A protein surface that mixes charges with exposed nonpolar side chains sets a binder two tasks at once: cover the greasy parts, and supply partners for any polar groups cut off from water. The target here, a bacterial protein with a Phage-Barnase-EndoU-ColicinE5/D-RelE like nuclease 3 domain, offered such a site, with aromatic and aliphatic residues on its strands and many charged ones in its loops.

Target sequence: MVTDILPENILFEVEDVFGKKVRTTKSYWQKIKTDKHRELKFEFQDVIRTLQNPDEVNLSVRDKYIRLFFKNFERETLIVLVKYLNDHGFVVTVYQTTKAKRKGEKLWPK

The starting binder, a 118-residue nanobody: QLQLVESGGGLVQAGGSLRLSCTASGSTITMGWFRQGPGKEREFVASIFPDTDDTYYADSVKGRFTISRDNAKNTLYLQMNSLKSEDTAVYYCAAKSVSPLPPGHDHWGKGTRVTVSS

Predicted starting complex, target first:
């Protein structure tokens, strides 16, 4: 949506562990929170923590420009998917699971 | 241009089974099934995140429906068992594309009709 690019829609923009600026918008975060997976128990601050201090980051098996950031919390793992274009990234989805297969190449730590 | 094509709908007696398929023309982040019954709003059925194989189901279909994906064929499946008359609906395949801008594009197929008779 073109409206998601407007500056006033930015919810956050932070540097991830790779030094790339990663952002999401207020409207897109609302879509994540109101998906039929309305049981997402994490807030956008948890997404920021995951981007900046992940337990693991893997390359997507389906798109070389997507990286999956994993962070273990007490009951569940938070997974943040970021799509990169040059030196910028966009949060494309967020979900949680008690069980997440590690399928792609590990990019971090190392 | 992500395109989604559903197939496998039909008429089946209660207690029967059907398998729906949806083929995507490009890479997706997540795929899922939604349905719209007569006179009702569209509702979530099931979804899968292919990079981790995590699946989610609506309570009304848990234990009866199984979502799966064949990554090589870029095809999403919904195995529907123990069908009930309440499952009568047009079933839609949906996906989020891997488009770089803007995030969150939703794509929908045209739907496939499932009718469960008693």

All structures and changes in binding described here were computed, and none was checked by experiment. Numbering runs sequentially along each chain, with no antibody scheme. Each variant was built on, and compared with, the best design so far, called the working design.

D51P + V98F scored below the starting design. The binder's D51 had hydrogen-bonded to S60 and the V61 backbone in a target loop, while V98 had rested against target I66. The variant could not be placed reliably, so the loss of those bonds is only a possible explanation.

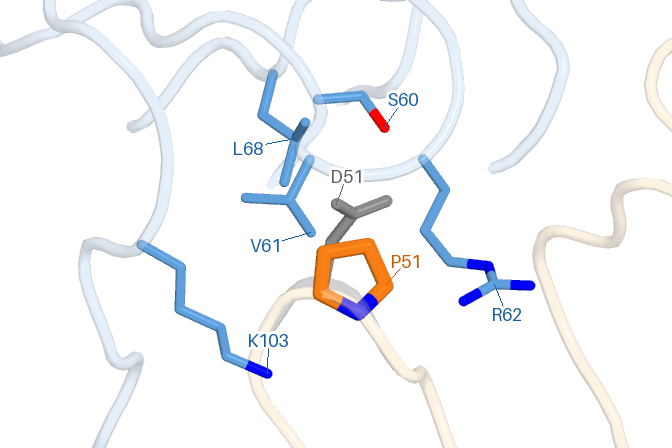
D51P overlaid on the earlier pose near target S60, V61 and L68, with the old side chain gray, the new one orange and target residues blue. Each close-up shows one of several predicted models, with close polar atoms joined by dashes; some don't hold up in repeat predictions, and the text doesn't count them.

D54S + P103F was predicted to improve binding greatly. Serine 54 still lay against the target's Y95 and T97, though without the aspartate's hydrogen bond to T97, and phenylalanine 103 took over the proline's contact with Y28 on a target helix. Binder T30, F34 and S47 also engaged target H37. An aromatic ring may have covered Y28 better, or a neutral serine may have been easier to bury, but neither swap was tested alone. Both entered the working design.

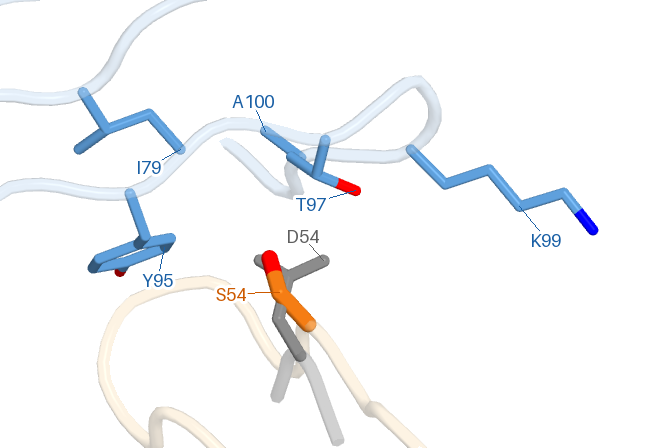
D54S beside target Y95, T97 and K99.

D51M + P102S scored far below the working design. Methionine could not reproduce the aspartate's hydrogen bonds, and serine offered less nonpolar surface than the proline that had touched target K83, L85 and F90. No dependable model of the complex emerged to show which mattered.

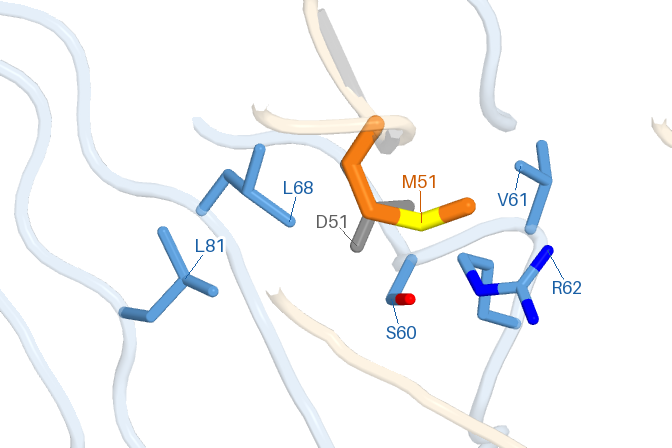
D51M overlaid on the earlier pose near target S60, V61 and L68.

With T30R + P100S, predicted binding improved. Threonine 30 had simply leaned on target H37; arginine kept that contact, hydrogen-bonded to the histidine and formed a salt bridge with D35 in the same loop. Position 100 went from grazing target K83 to having no steady partner. The long, positive arginine therefore seemed the likelier contributor, although the swaps came together, and both were carried forward.

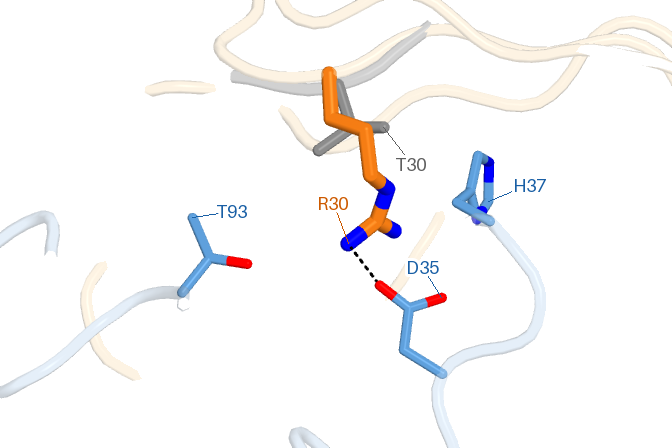
T30R with target D35, H37 and T93.

D53L + L101I was predicted to impair binding severely. Leucine 53 still touched target K101 but lost the aspartate's salt bridges to that lysine and target K103. At binder position 101, isoleucine gave up the leucine's packing against target K83 and V92. Lost charge pairing and altered branching were both plausible costs.

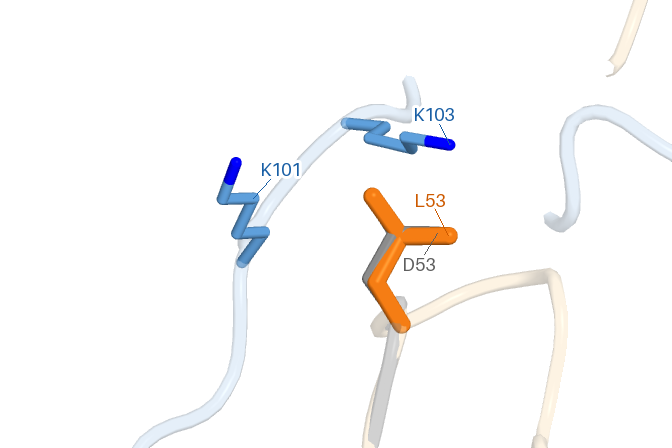
D53L next to target K101 and K103.

L101D + P102S scored below the working design. The binder's leucine had met target K83 and V92, while its proline had touched target F90 and made a backbone hydrogen bond to target Y28. Neither replacement held a steady contact, suggesting that these short polar side chains fitted the largely nonpolar patch poorly.

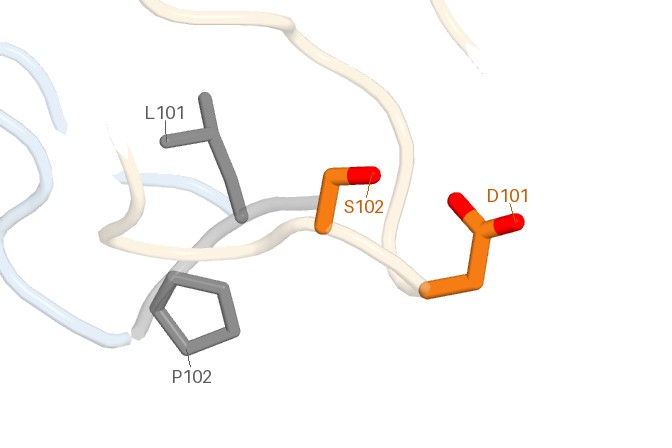
L101D + P102S, with the old binder overlaid on the new pose.

D51M + V98Y scored far lower than the working design. Methionine spread across target S60, R62, I66, L68 and L81 but made none of the aspartate's hydrogen bonds. Tyrosine 98 reached target I66 and lost the valine's backbone bond to target K83, while binder S27 and T28 let go of target R62. Extra packing apparently could not repay the missing polar contacts.

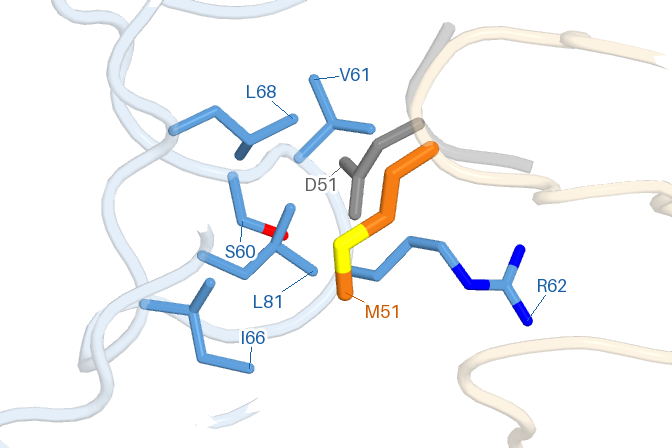
D51M among target S60, R62, I66, L68 and L81.

For Y56S + V98L, the prediction was a large loss of binding. The binder's tyrosine had lain against target R38 and hydrogen-bonded to the backbone of target Q96; serine, presumably too short, only brushed target H37 and R38. Leucine 98 met target I66, but that position's contacts with target D63 and K83 disappeared.

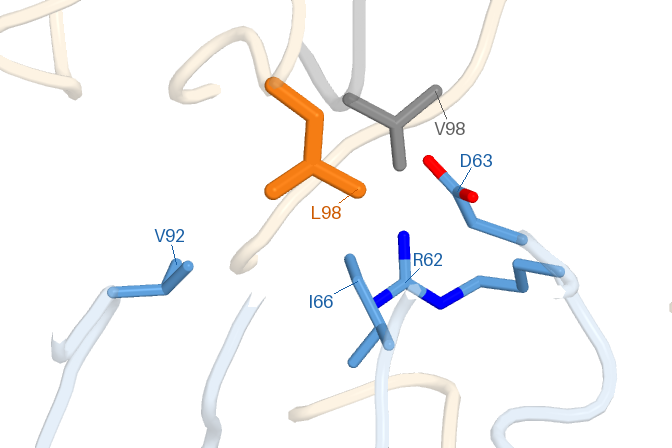
V98L near target R62, D63 and I66.

R30S + D51P scored far below the working design. The swaps removed the side chains that had bonded to two target loops, at D35 and H37 and at S60 and V61. That double loss was a reasonable suspect, though the variant's position on the target was too uncertain to inspect.

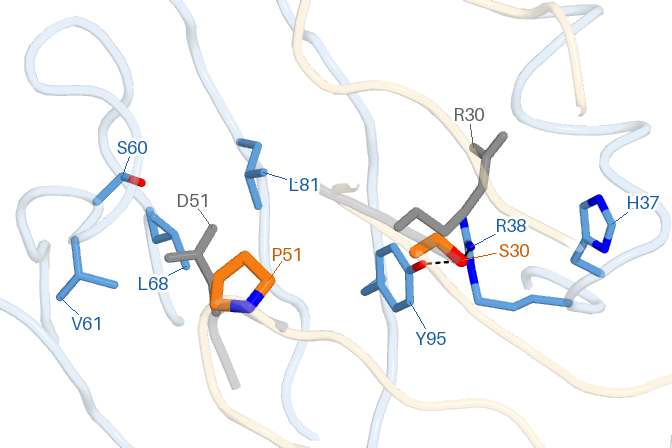
R30S + D51P with target H37, S60, V61 and L68.

V98L + G104D was predicted to impair binding. This time leucine 98 preserved the contacts with target D63 and K83 and added target R62, while position 104 had no steady partner before or after. These local contacts did not explain the decline, although elsewhere binder S27 lost its hydrogen bonds to target R62.

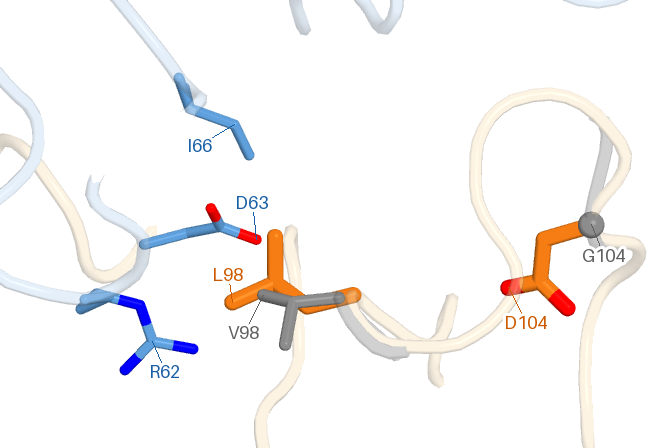
V98L + G104D with target R62, D63 and I66.

F49S + V98Y fell far below the working design. Serine removed the ring that had rested on target Y95, and tyrosine added bulk where valine had fitted against target D63. Either could have disturbed the fit, but there was no trustworthy arrangement of the complex to examine.

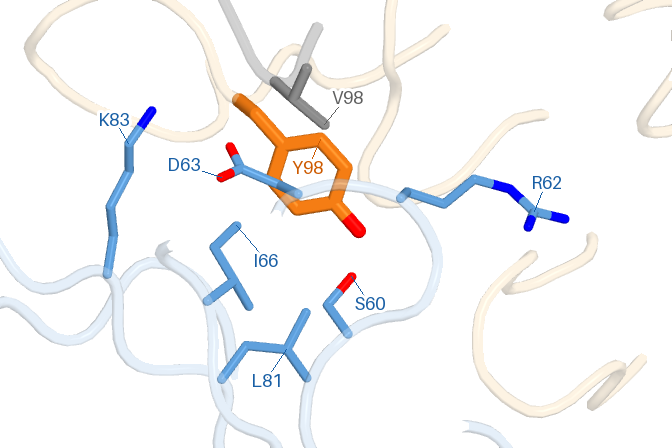
V98Y near target D63, I66 and K83.

F49W + A94L was predicted to impair binding sharply. Tryptophan kept the contact with target Y95 and added target T93, and leucine 94, like the alanine, only skimmed target H37. Binder S47, however, lost its packing and hydrogen bond with H37, so the larger side chains may have crowded their neighbours.

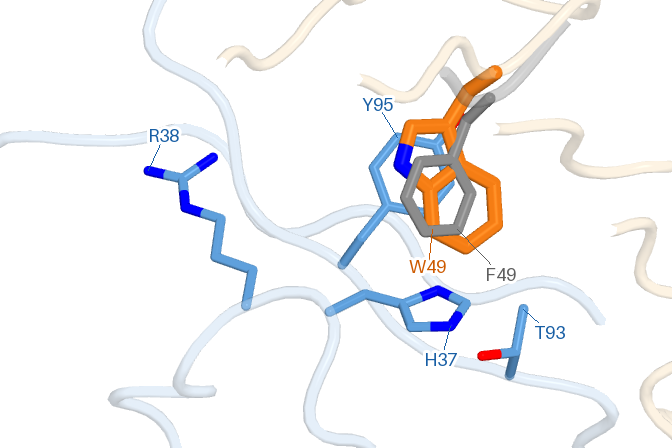
F49W beside target H37, R38, T93 and Y95.

F49W + D51S also scored far below the working design, and its placement was unresolved. The ring facing target Y95 grew, while the aspartate bonded to target S60 and V61 became shorter and neutral. Serine can hydrogen-bond, but perhaps lacked the reach; the accompanying tryptophan left that question open.

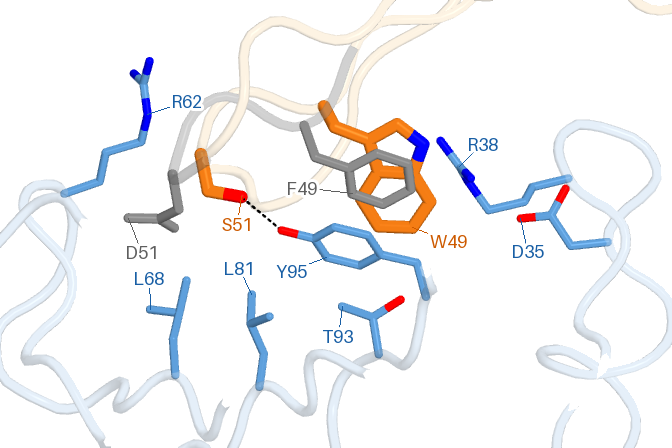
F49W + D51S with target R62, L68, T93 and Y95.

T28S + K96M scored above the working design. Serine 28 retained the threonine's backbone hydrogen bond to target R62, and position 96 traded a glancing contact with target Y28 for equally faint ones with target V92 and T93. Elsewhere, binder I29 gained target R62, V98 gained target I66, and L101 shifted to target L85. Removing a positive charge near a lysine-rich surface may have helped, but the contacts gave no clear cause. Both swaps were kept.

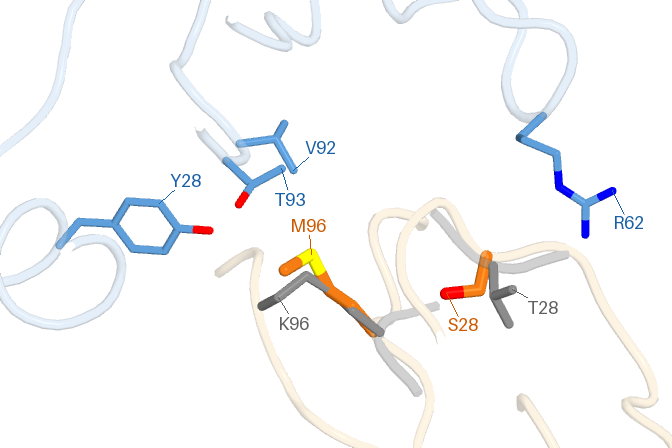
T28S + K96M with target Y28, R62, V92 and T93.

D51P + T52V scored far below this new working design. Proline held on to target L68 alone. Valine, nearly threonine's shape but without its hydroxyl, kept the packing against target F70, I79 and A100 while losing the hydrogen bond to target Y95 and the backbone pairing with target K101. Shape alone appeared insufficient for this stretch of the binder.

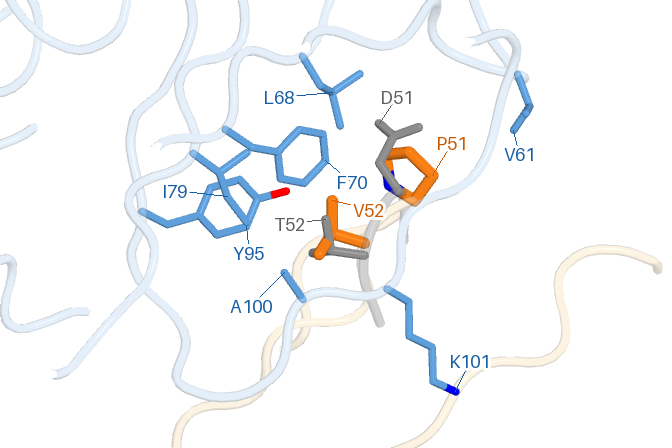
D51P + T52V among target L68, F70, I79 and Y95.

Predicted binding weakened with I29V + R30M. The smaller valine still reached target L81 but no longer R62. Methionine lay along target D35 and H37 as arginine had, without the salt bridge or hydrogen bond, supporting the idea that arginine's charged tip mattered as well as its length.

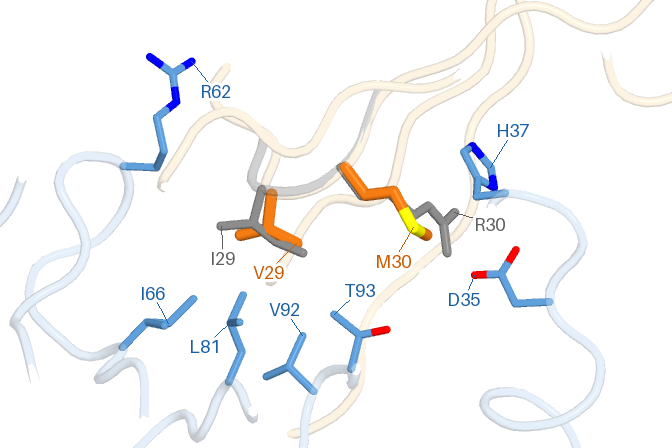
I29V + R30M with target D35, H37, R62 and L81.

F49R + F103R was predicted to impair binding greatly. The binder's F49 had covered target Y95, and F103 by now sat against target K83, L85 and F90. Two positive charges probably suited these patches poorly, especially with basic target residues nearby, though no reliable complex was obtained to confirm it.

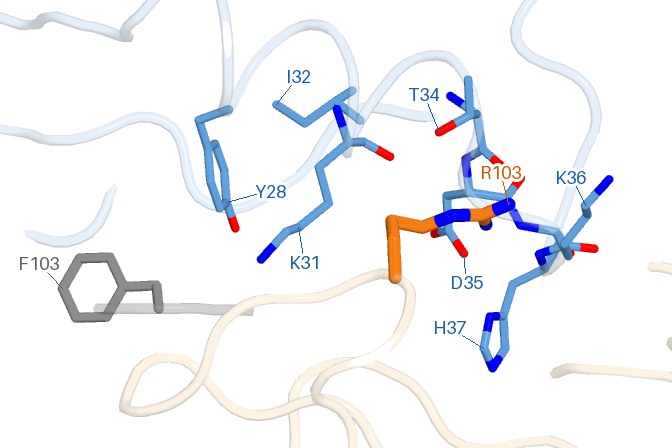
F103R overlaid on the earlier pose near target Y28, K31, D35 and K36.

The best design overall carried T28S + T30R + D54S + K96M + P100S + P103F. It scored far above the start, and its interface was modelled with confidence.

Its sequence: QLQLVESGGGLVQAGGSLRLSCTASGSSIRMGWFRQGPGKEREFVASIFPDTDSTYYADSVKGRFTISRDNAKNTLYLQMNSLKSEDTAVYYCAAMSVSSLPFGHDHWGKGTRVTVSS

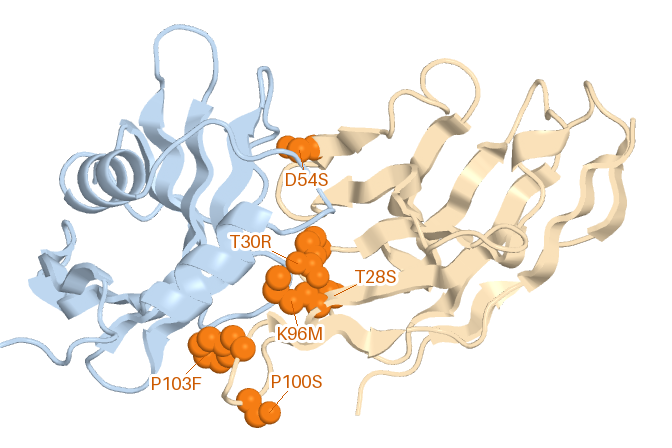
The final complex, with the target pale blue, the binder pale orange and side chains that differ from the start as orange spheres.

For this target, the predictions favored a binder that gave the loops specific polar partners. That meant arginine at 30 for target D35 and H37, aspartate at 51 for target S60 and V61, and aspartate at 53 for target K101 and K103. Binder residues 27 and 28 hydrogen-bonded to target R62, and several lower-scoring variants lost some of those bonds through swaps elsewhere.

Over the strands, the favored design placed phenylalanine at 49 against target Y95, and leucine at 101 and phenylalanine at 103 around target L85. Binder T52 and Y56 combined packing with hydrogen bonds, valine kept position 98 compact, and positions 54 and 96 were neutral.

Because every swap came paired with another, these preferences remain inferences. With that caution, the predictions argued against replacing D51, trading bonded polar groups for nonpolar ones, enlarging positions 49 or 98, and putting charges where the binder's hydrophobic side chains met the target.